Substitutions in a minibinder against a bacterial DUF1858 protein

The target was a bacterial DUF1858 domain-containing protein, possibly a single domain of it, with this sequence: MGEKITFDTTIEEIVKSSGEAVKYLMEKKIRCIRCGEPIWGTLGEVLEEKGFSEEEKAKILDELNSLIT

Its site spanned helices and adjoining loops, mixing hydrophobic side chains with lysine, arginine and exposed backbone. The 93-residue binder faced it with three strands and started as: GPVFPFYYALRDSKGTIYFFVIRLTMKSEPLSRRERRRLRRILRRVLREYIRRYPGSEDTDRLRRMVRRRLRREGWLRRIARIQVFMDIEPNQ

This is the structural model for those sequences.
């Protein structure tokens, strides 16, 4: 707890560490669940799959880190 | 206390998909595997009731109150420090 989120942080780690981050992700349509199973993967992988630009990914990472500090 | 997230993707009769995360923060003792399985089933029933009674609603406060009431009735609330609920809805295409 208190560790910075990176693109290598898994979605499960984020969900366990911060409810505000869960809310943020769901607002971005990153729902943490696919076909009834938790999404297994890192933040970077999920953002890539959702089609966010490099600029958007960087902004999302910064905003997530601001929520946990 | 230790945190246990429960994840759901549930479809209603019209094909709408509801995504839920329920985060339970325990006061002290972690949940066993058997206890997590039992809570998963209890929470699913509450979520199904919510969808049935309030189709299309994103009223997280109401859902949290429903979850809290059911967990109290089932005898779980004494062990739980915090209940957080999150939902998002994807309408049928």
């Amino acid at each position: 707890m208190g560790e910075k989120i990176t693109f290598d942080t898994t979605i499960e780690e984020i969900v366990k560490s911060s409810g505000e981050a869960v809310k943020y992700l769901m607002e971005k349509k990153i729902r943490c669940i696919r076909c009834g199973e938790p999404i297994w993967g890192t933040l970077g992988e999920v953002l890539e799959e959702k089609g966010f630009s490099e600029e958007e990914k960087a902004k999302i990472l910064d905003e997530l880190n601001s929520l946990i500090t | 206390g230790p945190v246990f997230p429960f994840y759901y993707a549930l479809r209603d009769s019209k094909g709408t998909i509801y995504f839920f995360v329920i985060r339970l923060t325990m006061k002290s003792e972690p949940l066993s595997r058997r206890e997590r399985r039992r809570l998963r089933r209890i929470l699913r029933r509450v979520l199904r009731e919510y969808i049935r009674r309030y189709p299309g609603s994103e009223d997280t406060d109401r859902l949290r109150r429903m979850v809290r009431r059911r967990l109290r009735r089932e005898g779980w609330l004494r062990r739980i420090a915090r209940i957080q609920v999150f939902m998002d809805i994807e309408p049928n295409q």

All complexes were modeled, so every structure and binding outcome here is a prediction rather than a measurement. Each variant was built on the best design so far, called the reference, and compared with it.

1. Y7P+R23L changed a tyrosine lying against target V15, C32, I33 and P38, and an arginine hydrogen-bonded to the backbone of target V15 and K16. The pair was predicted to make the binder far inferior to the reference. No reliable complex emerged. Proline can disrupt a strand and leucine's side chain cannot hydrogen-bond, so either could have been responsible.

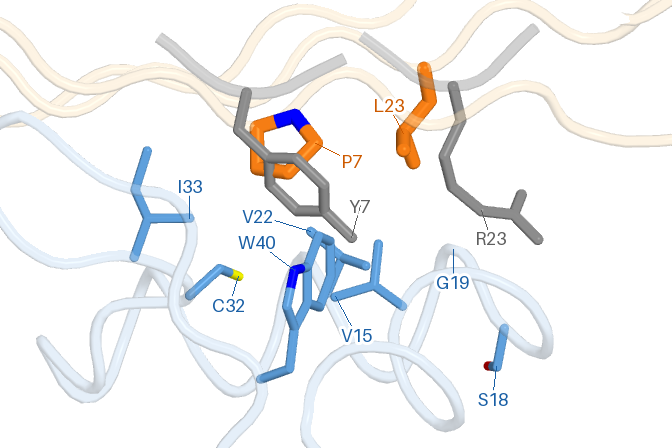
Y7P+R23L, with old side chains in gray, new ones in orange and target residues, including V15, G19 and I33, in blue. Throughout, dashed lines are the polar contacts of just the one model drawn; a bond that most other predictions lack is treated as absent in the text.

2. R23L+F86L replaced the same arginine and a phenylalanine resting on target G19, V22 and K23. The binder was expected to hold the target much more loosely than the reference did. It found no convincing placement, perhaps because it gave up backbone hydrogen bonds and a broad ring at once.

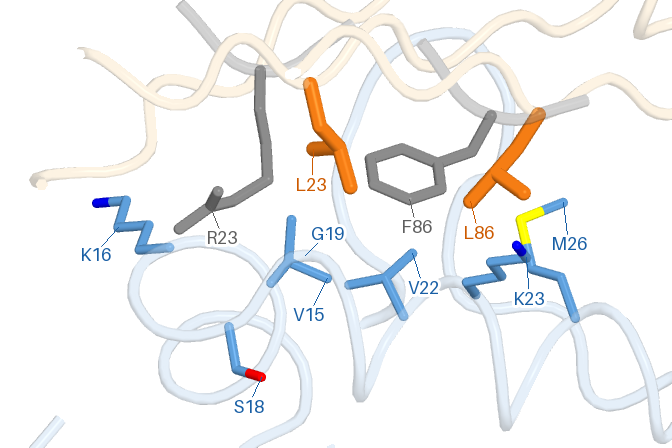
R23L+F86L beside target V15, K16, G19, V22 and K23.

3. R40Y+D88N altered a helix arginine that grazed target G36 and a strand aspartate salt-bridged to target K29 and R31. I read the prediction as a large loss for binding. Y40 made no lasting contact, while N88 touched target M26 and hydrogen-bonded to R31, and binder A9 reached target C35. The missing negative charge was the likelier cause, though it was not isolated.

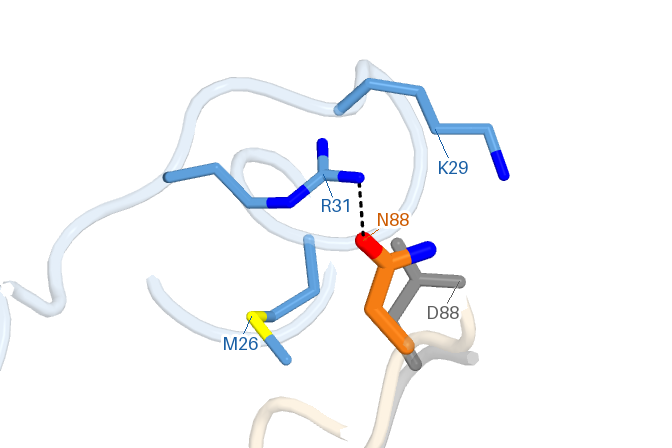
D88N with target M26, K29 and R31.

4. Y7L exchanged the first-strand tyrosine that contacted target V15, C32, I33 and P38. In predicted binding, the variant was superior and became the reference. L7 sat against target V15 and W40, and binder P5, V21 and R23 gained contacts with target E12, M26 and V15, respectively. A smaller hydrophobic side chain probably let the sheet settle more closely.

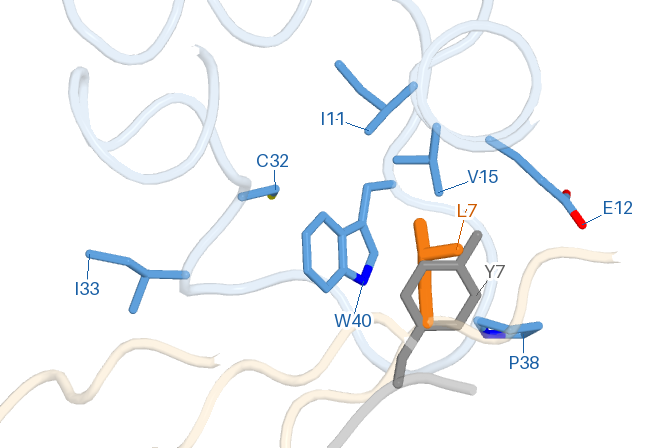
Y7L among target V15, C32, I33, P38 and W40.

5. F86V+D88E changed the ring on target G19, V22 and K23 and the aspartate paired with target K29 and R31. The modeled grip was far looser than that of the new reference, with no dependable binding geometry. Glutamate kept the charge, so its extra length, valine's smaller surface, or both may have mattered.

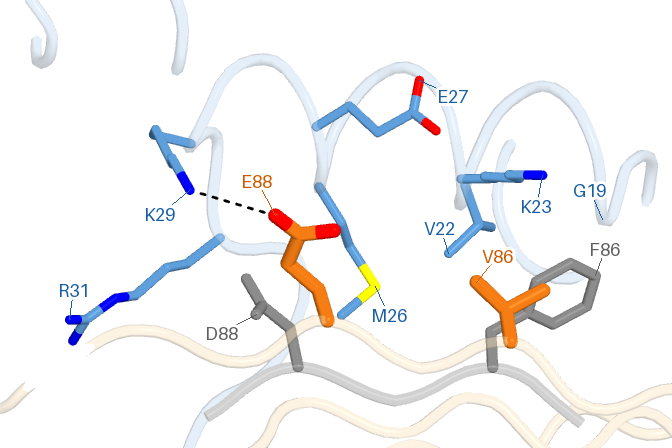
F86V+D88E near target G19, V22, K23, K29 and R31.

6. P5R+F86S replaced a proline touching target E12, V15 and K16, along with the phenylalanine over target V22. This came out as a heavy predicted loss. The binder's position was left uncertain. Arginine may have been repelled by target K16, and serine would have offered little to the helix face.

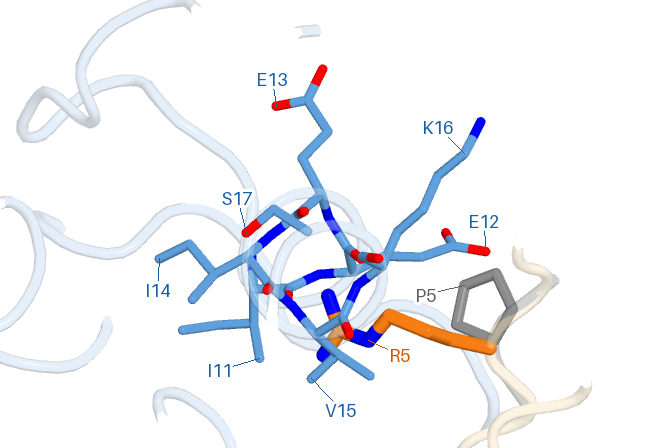
P5R laid onto the reference pose, near target E12, V15 and K16.

7. L7G+R44E removed the leucine against target V15 and W40 and reversed a helix charge paired with target E37. Computed binding was inferior to the reference. G7 only brushed target I33 and W40, and E44 had no stable partner. Binder F86 gained target M26, but P5, F19 and R40 of the binder each lost a contact. A hollow at position 7 or charge repulsion could explain the decline.

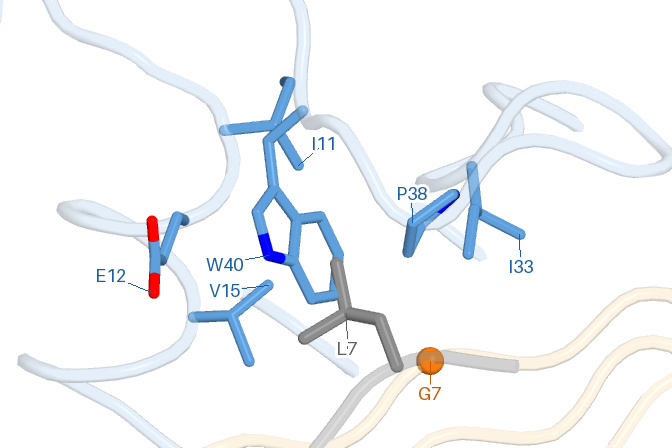
L7G with target V15, I33 and W40.

8. D88W put a bulky ring in place of the aspartate bridging target K29 and R31. The binder was predicted to hold on far more loosely than the reference. W88 lay against target M26 and R31 without salt bridges, and binder V21 and R44 parted from target M26 and E37, respectively. Added surface apparently could not replace charge pairing.

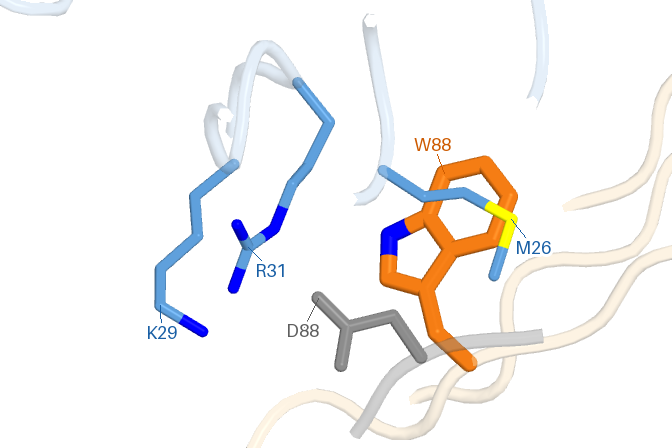
D88W beside target M26, K29 and R31.

9. A9R+F19L changed an alanine with no persistent contact and a phenylalanine against target R31, I33 and W40. I took the modeled result as a loss for binding. R9 hydrogen-bonded to the backbone of target C32 and I33, while L19 kept target R31 and W40 but lost I33. Binder R40 also left target P38. The new bonds may not have repaid the lost packing and the cost of partly burying a charge.

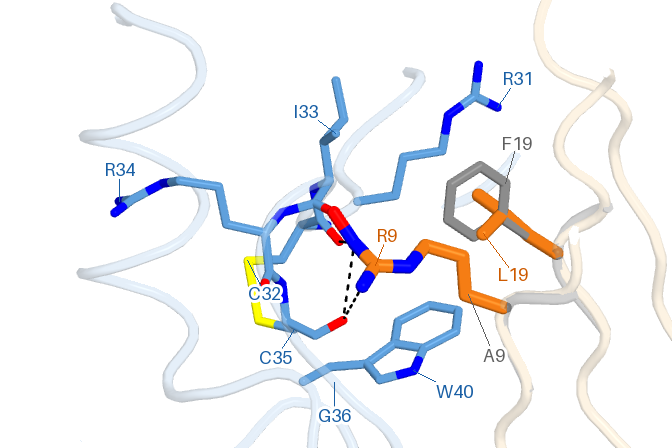
A9R+F19L with target R31, C32, I33 and W40.

10. V21S+R44K altered a second-strand valine nestled among target V15, V22 and M26, and the arginine paired with target E37. The computed binder was far inferior to the reference and had no well-defined docking position. Since lysine preserved the charge, I suspected the polar serine in a hydrophobic patch, although neither substitution was tested alone.

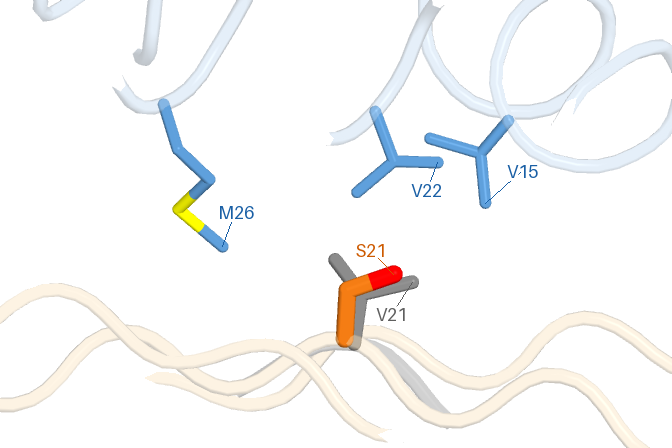
V21S overlaid on the reference pose, with target V15, V22 and M26.

11. R23T shortened the arginine that bonded to the backbone of target V15 and K16 and lay along S18 and G19. Its predicted hold was much weaker than that of the reference. No trustworthy arrangement was found. Threonine can donate a hydrogen bond, but presumably could not reach that backbone.

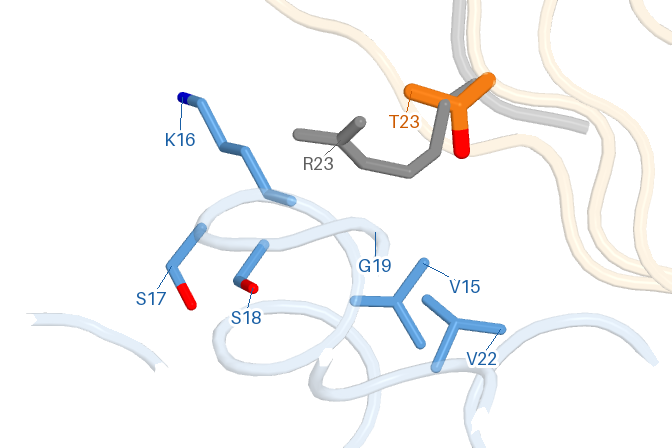
R23T placed on the reference pose, near target V15, K16, S18 and G19.

12. E90Y replaced a loop glutamate that salt-bridged target R31 and touched I33. By the prediction, this was a loss for binding. Y90 merely skimmed target R31, and binder V3, P5 and R40 lost contacts with target K16, E12 and P38, respectively. Losing the polar link may have let the whole binder shift.

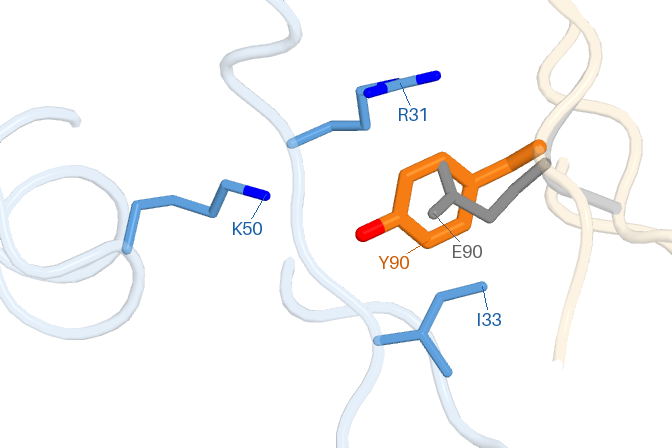
E90Y with target R31, I33 and K50.

13. F19Y+R23I added a hydroxyl to the ring on target R31, I33 and W40 and replaced the arginine at the backbone of target V15 and K16. Expected binding fell far below the reference, and the complex could not be placed with confidence. Given R23T, losing the arginine probably sufficed, leaving the tyrosine's effect unknown.

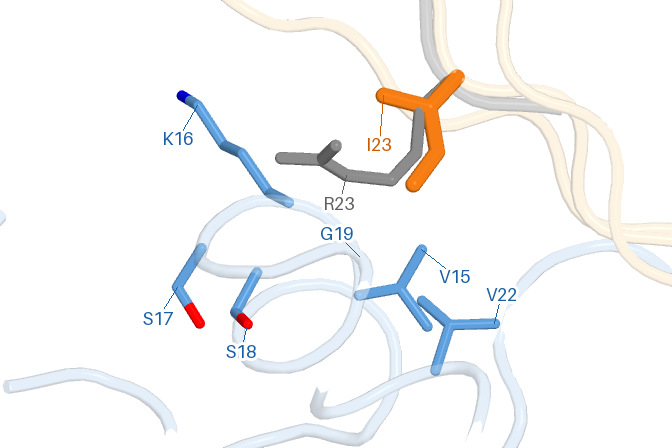
R23I superposed on the reference pose, beside target V15, K16, S18 and G19.

14. E90Q neutralized the glutamate contacting target R31 and I33. The modeled binder held on about as tightly as the reference, which stayed in place. Q90 hydrogen-bonded to target R31, while binder R44 lost its bridge to target E37. Taken with E90Y, this suggested that a flexible polar partner for target R31 mattered more here than charge.

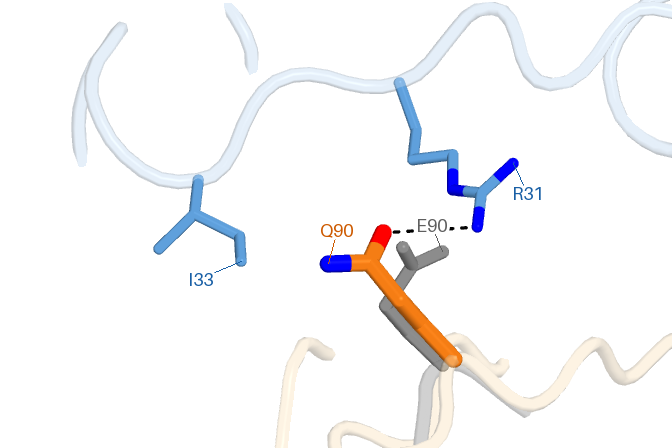
E90Q next to target R31 and I33.

15. R23L, now alone, replaced the arginine bonded to the backbone of target V15 and K16. I saw a large predicted loss for binding. L23 made only glancing contact with target V15, G19 and V22, suggesting that hydrophobic bulk could not stand in for the hydrogen bonds. This substitution could by itself have accounted for the first two outcomes.

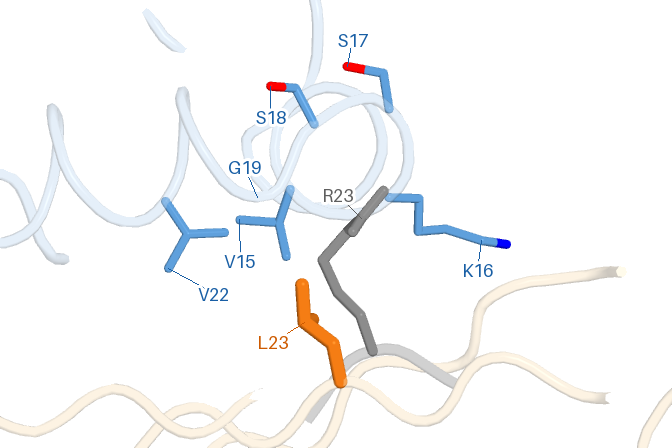
R23L among target V15, K16, G19 and V22.

16. F86Q+M87R changed the ring on target G19, V22 and K23 and a methionine that scarcely reached target M26. The pair made the binder far inferior to the reference in computed binding. Q86 retained only target V22, R87 stayed marginal, and contacts with target E12 and E37 disappeared elsewhere. Every variant lacking F86 had fared badly, which implicated the ring, though each carried a second substitution.

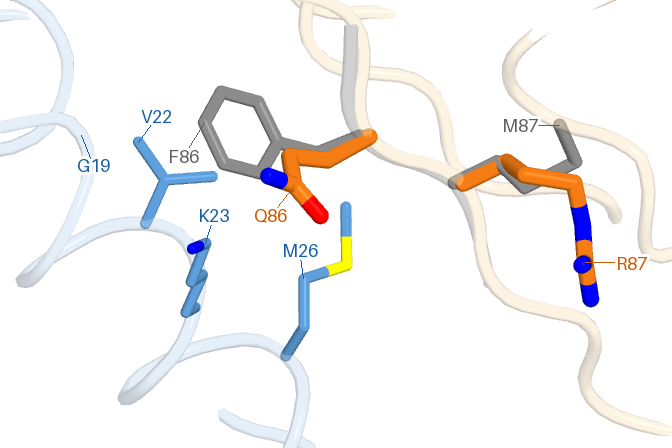
F86Q+M87R with target G19, V22, K23 and M26.

17. D88P put proline in the third strand, where aspartate paired with target K29 and R31. The binder was expected to grip far more loosely than the reference. No credible complex formed in the model, plausibly because proline both removed the charge and disturbed the strand.

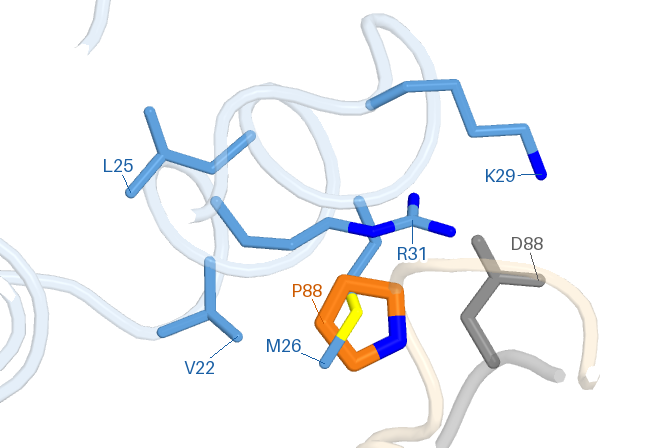
D88P laid onto the reference pose, near target M26, K29 and R31.

18. L7I+F19V exchanged the leucine on target V15 and W40 and the phenylalanine on target R31, I33 and W40. I read this as a predicted gain, and the variant became the reference. I7 kept both contacts and added target E12, while V19 traded target I33 for M26. Binder D88 gained packing against target R31, and binder R44 lost its salt bridge. Beta-branched residues suit strands and may have fitted more snugly, but neither substitution could be credited separately.

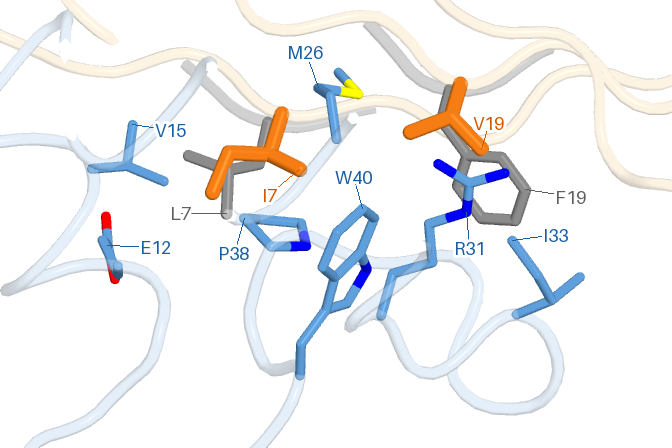
L7I+F19V among target E12, V15, M26, R31, I33 and W40.

The best design overall carried Y7I+F19V relative to the start, with better predicted binding and a confidently modeled interface. Its sequence was: GPVFPFIYALRDSKGTIYVFVIRLTMKSEPLSRRERRRLRRILRRVLREYIRRYPGSEDTDRLRRMVRRRLRREGWLRRIARIQVFMDIEPNQ

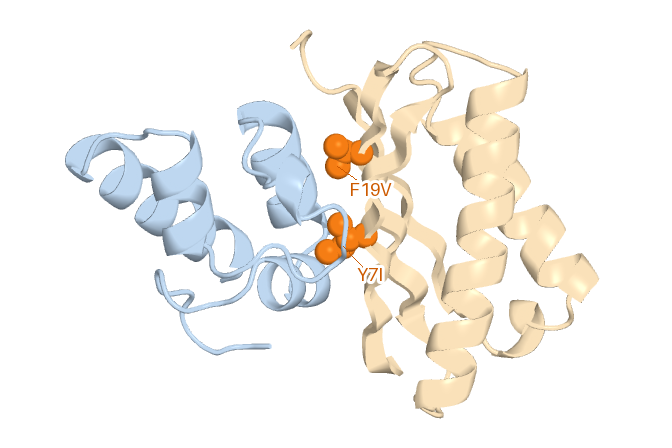
The whole final complex, with the target in pale blue, the binder in pale orange and side chains differing from the start as orange spheres.

The predictions favored compact aliphatic side chains at binder positions 7, 19 and 21, covering target V15, V22, M26 and W40. Around that patch they favored binder R23, long enough to hydrogen-bond to the backbone of target V15 and K16, and binder D88, paired with target K29 and R31. Binder F86 on the target helix also appeared worth keeping, although that evidence, like that for positions 19 and 21, came only from paired substitutions. Position 90 accepted glutamate or glutamine as a partner for target R31, and the salt bridge from binder R44 seemed dispensable. The models argued against shortening R23, removing the acid at 88 or placing tyrosine at 90 and, less directly, against new strand prolines and glycine or small polar residues on the hydrophobic face.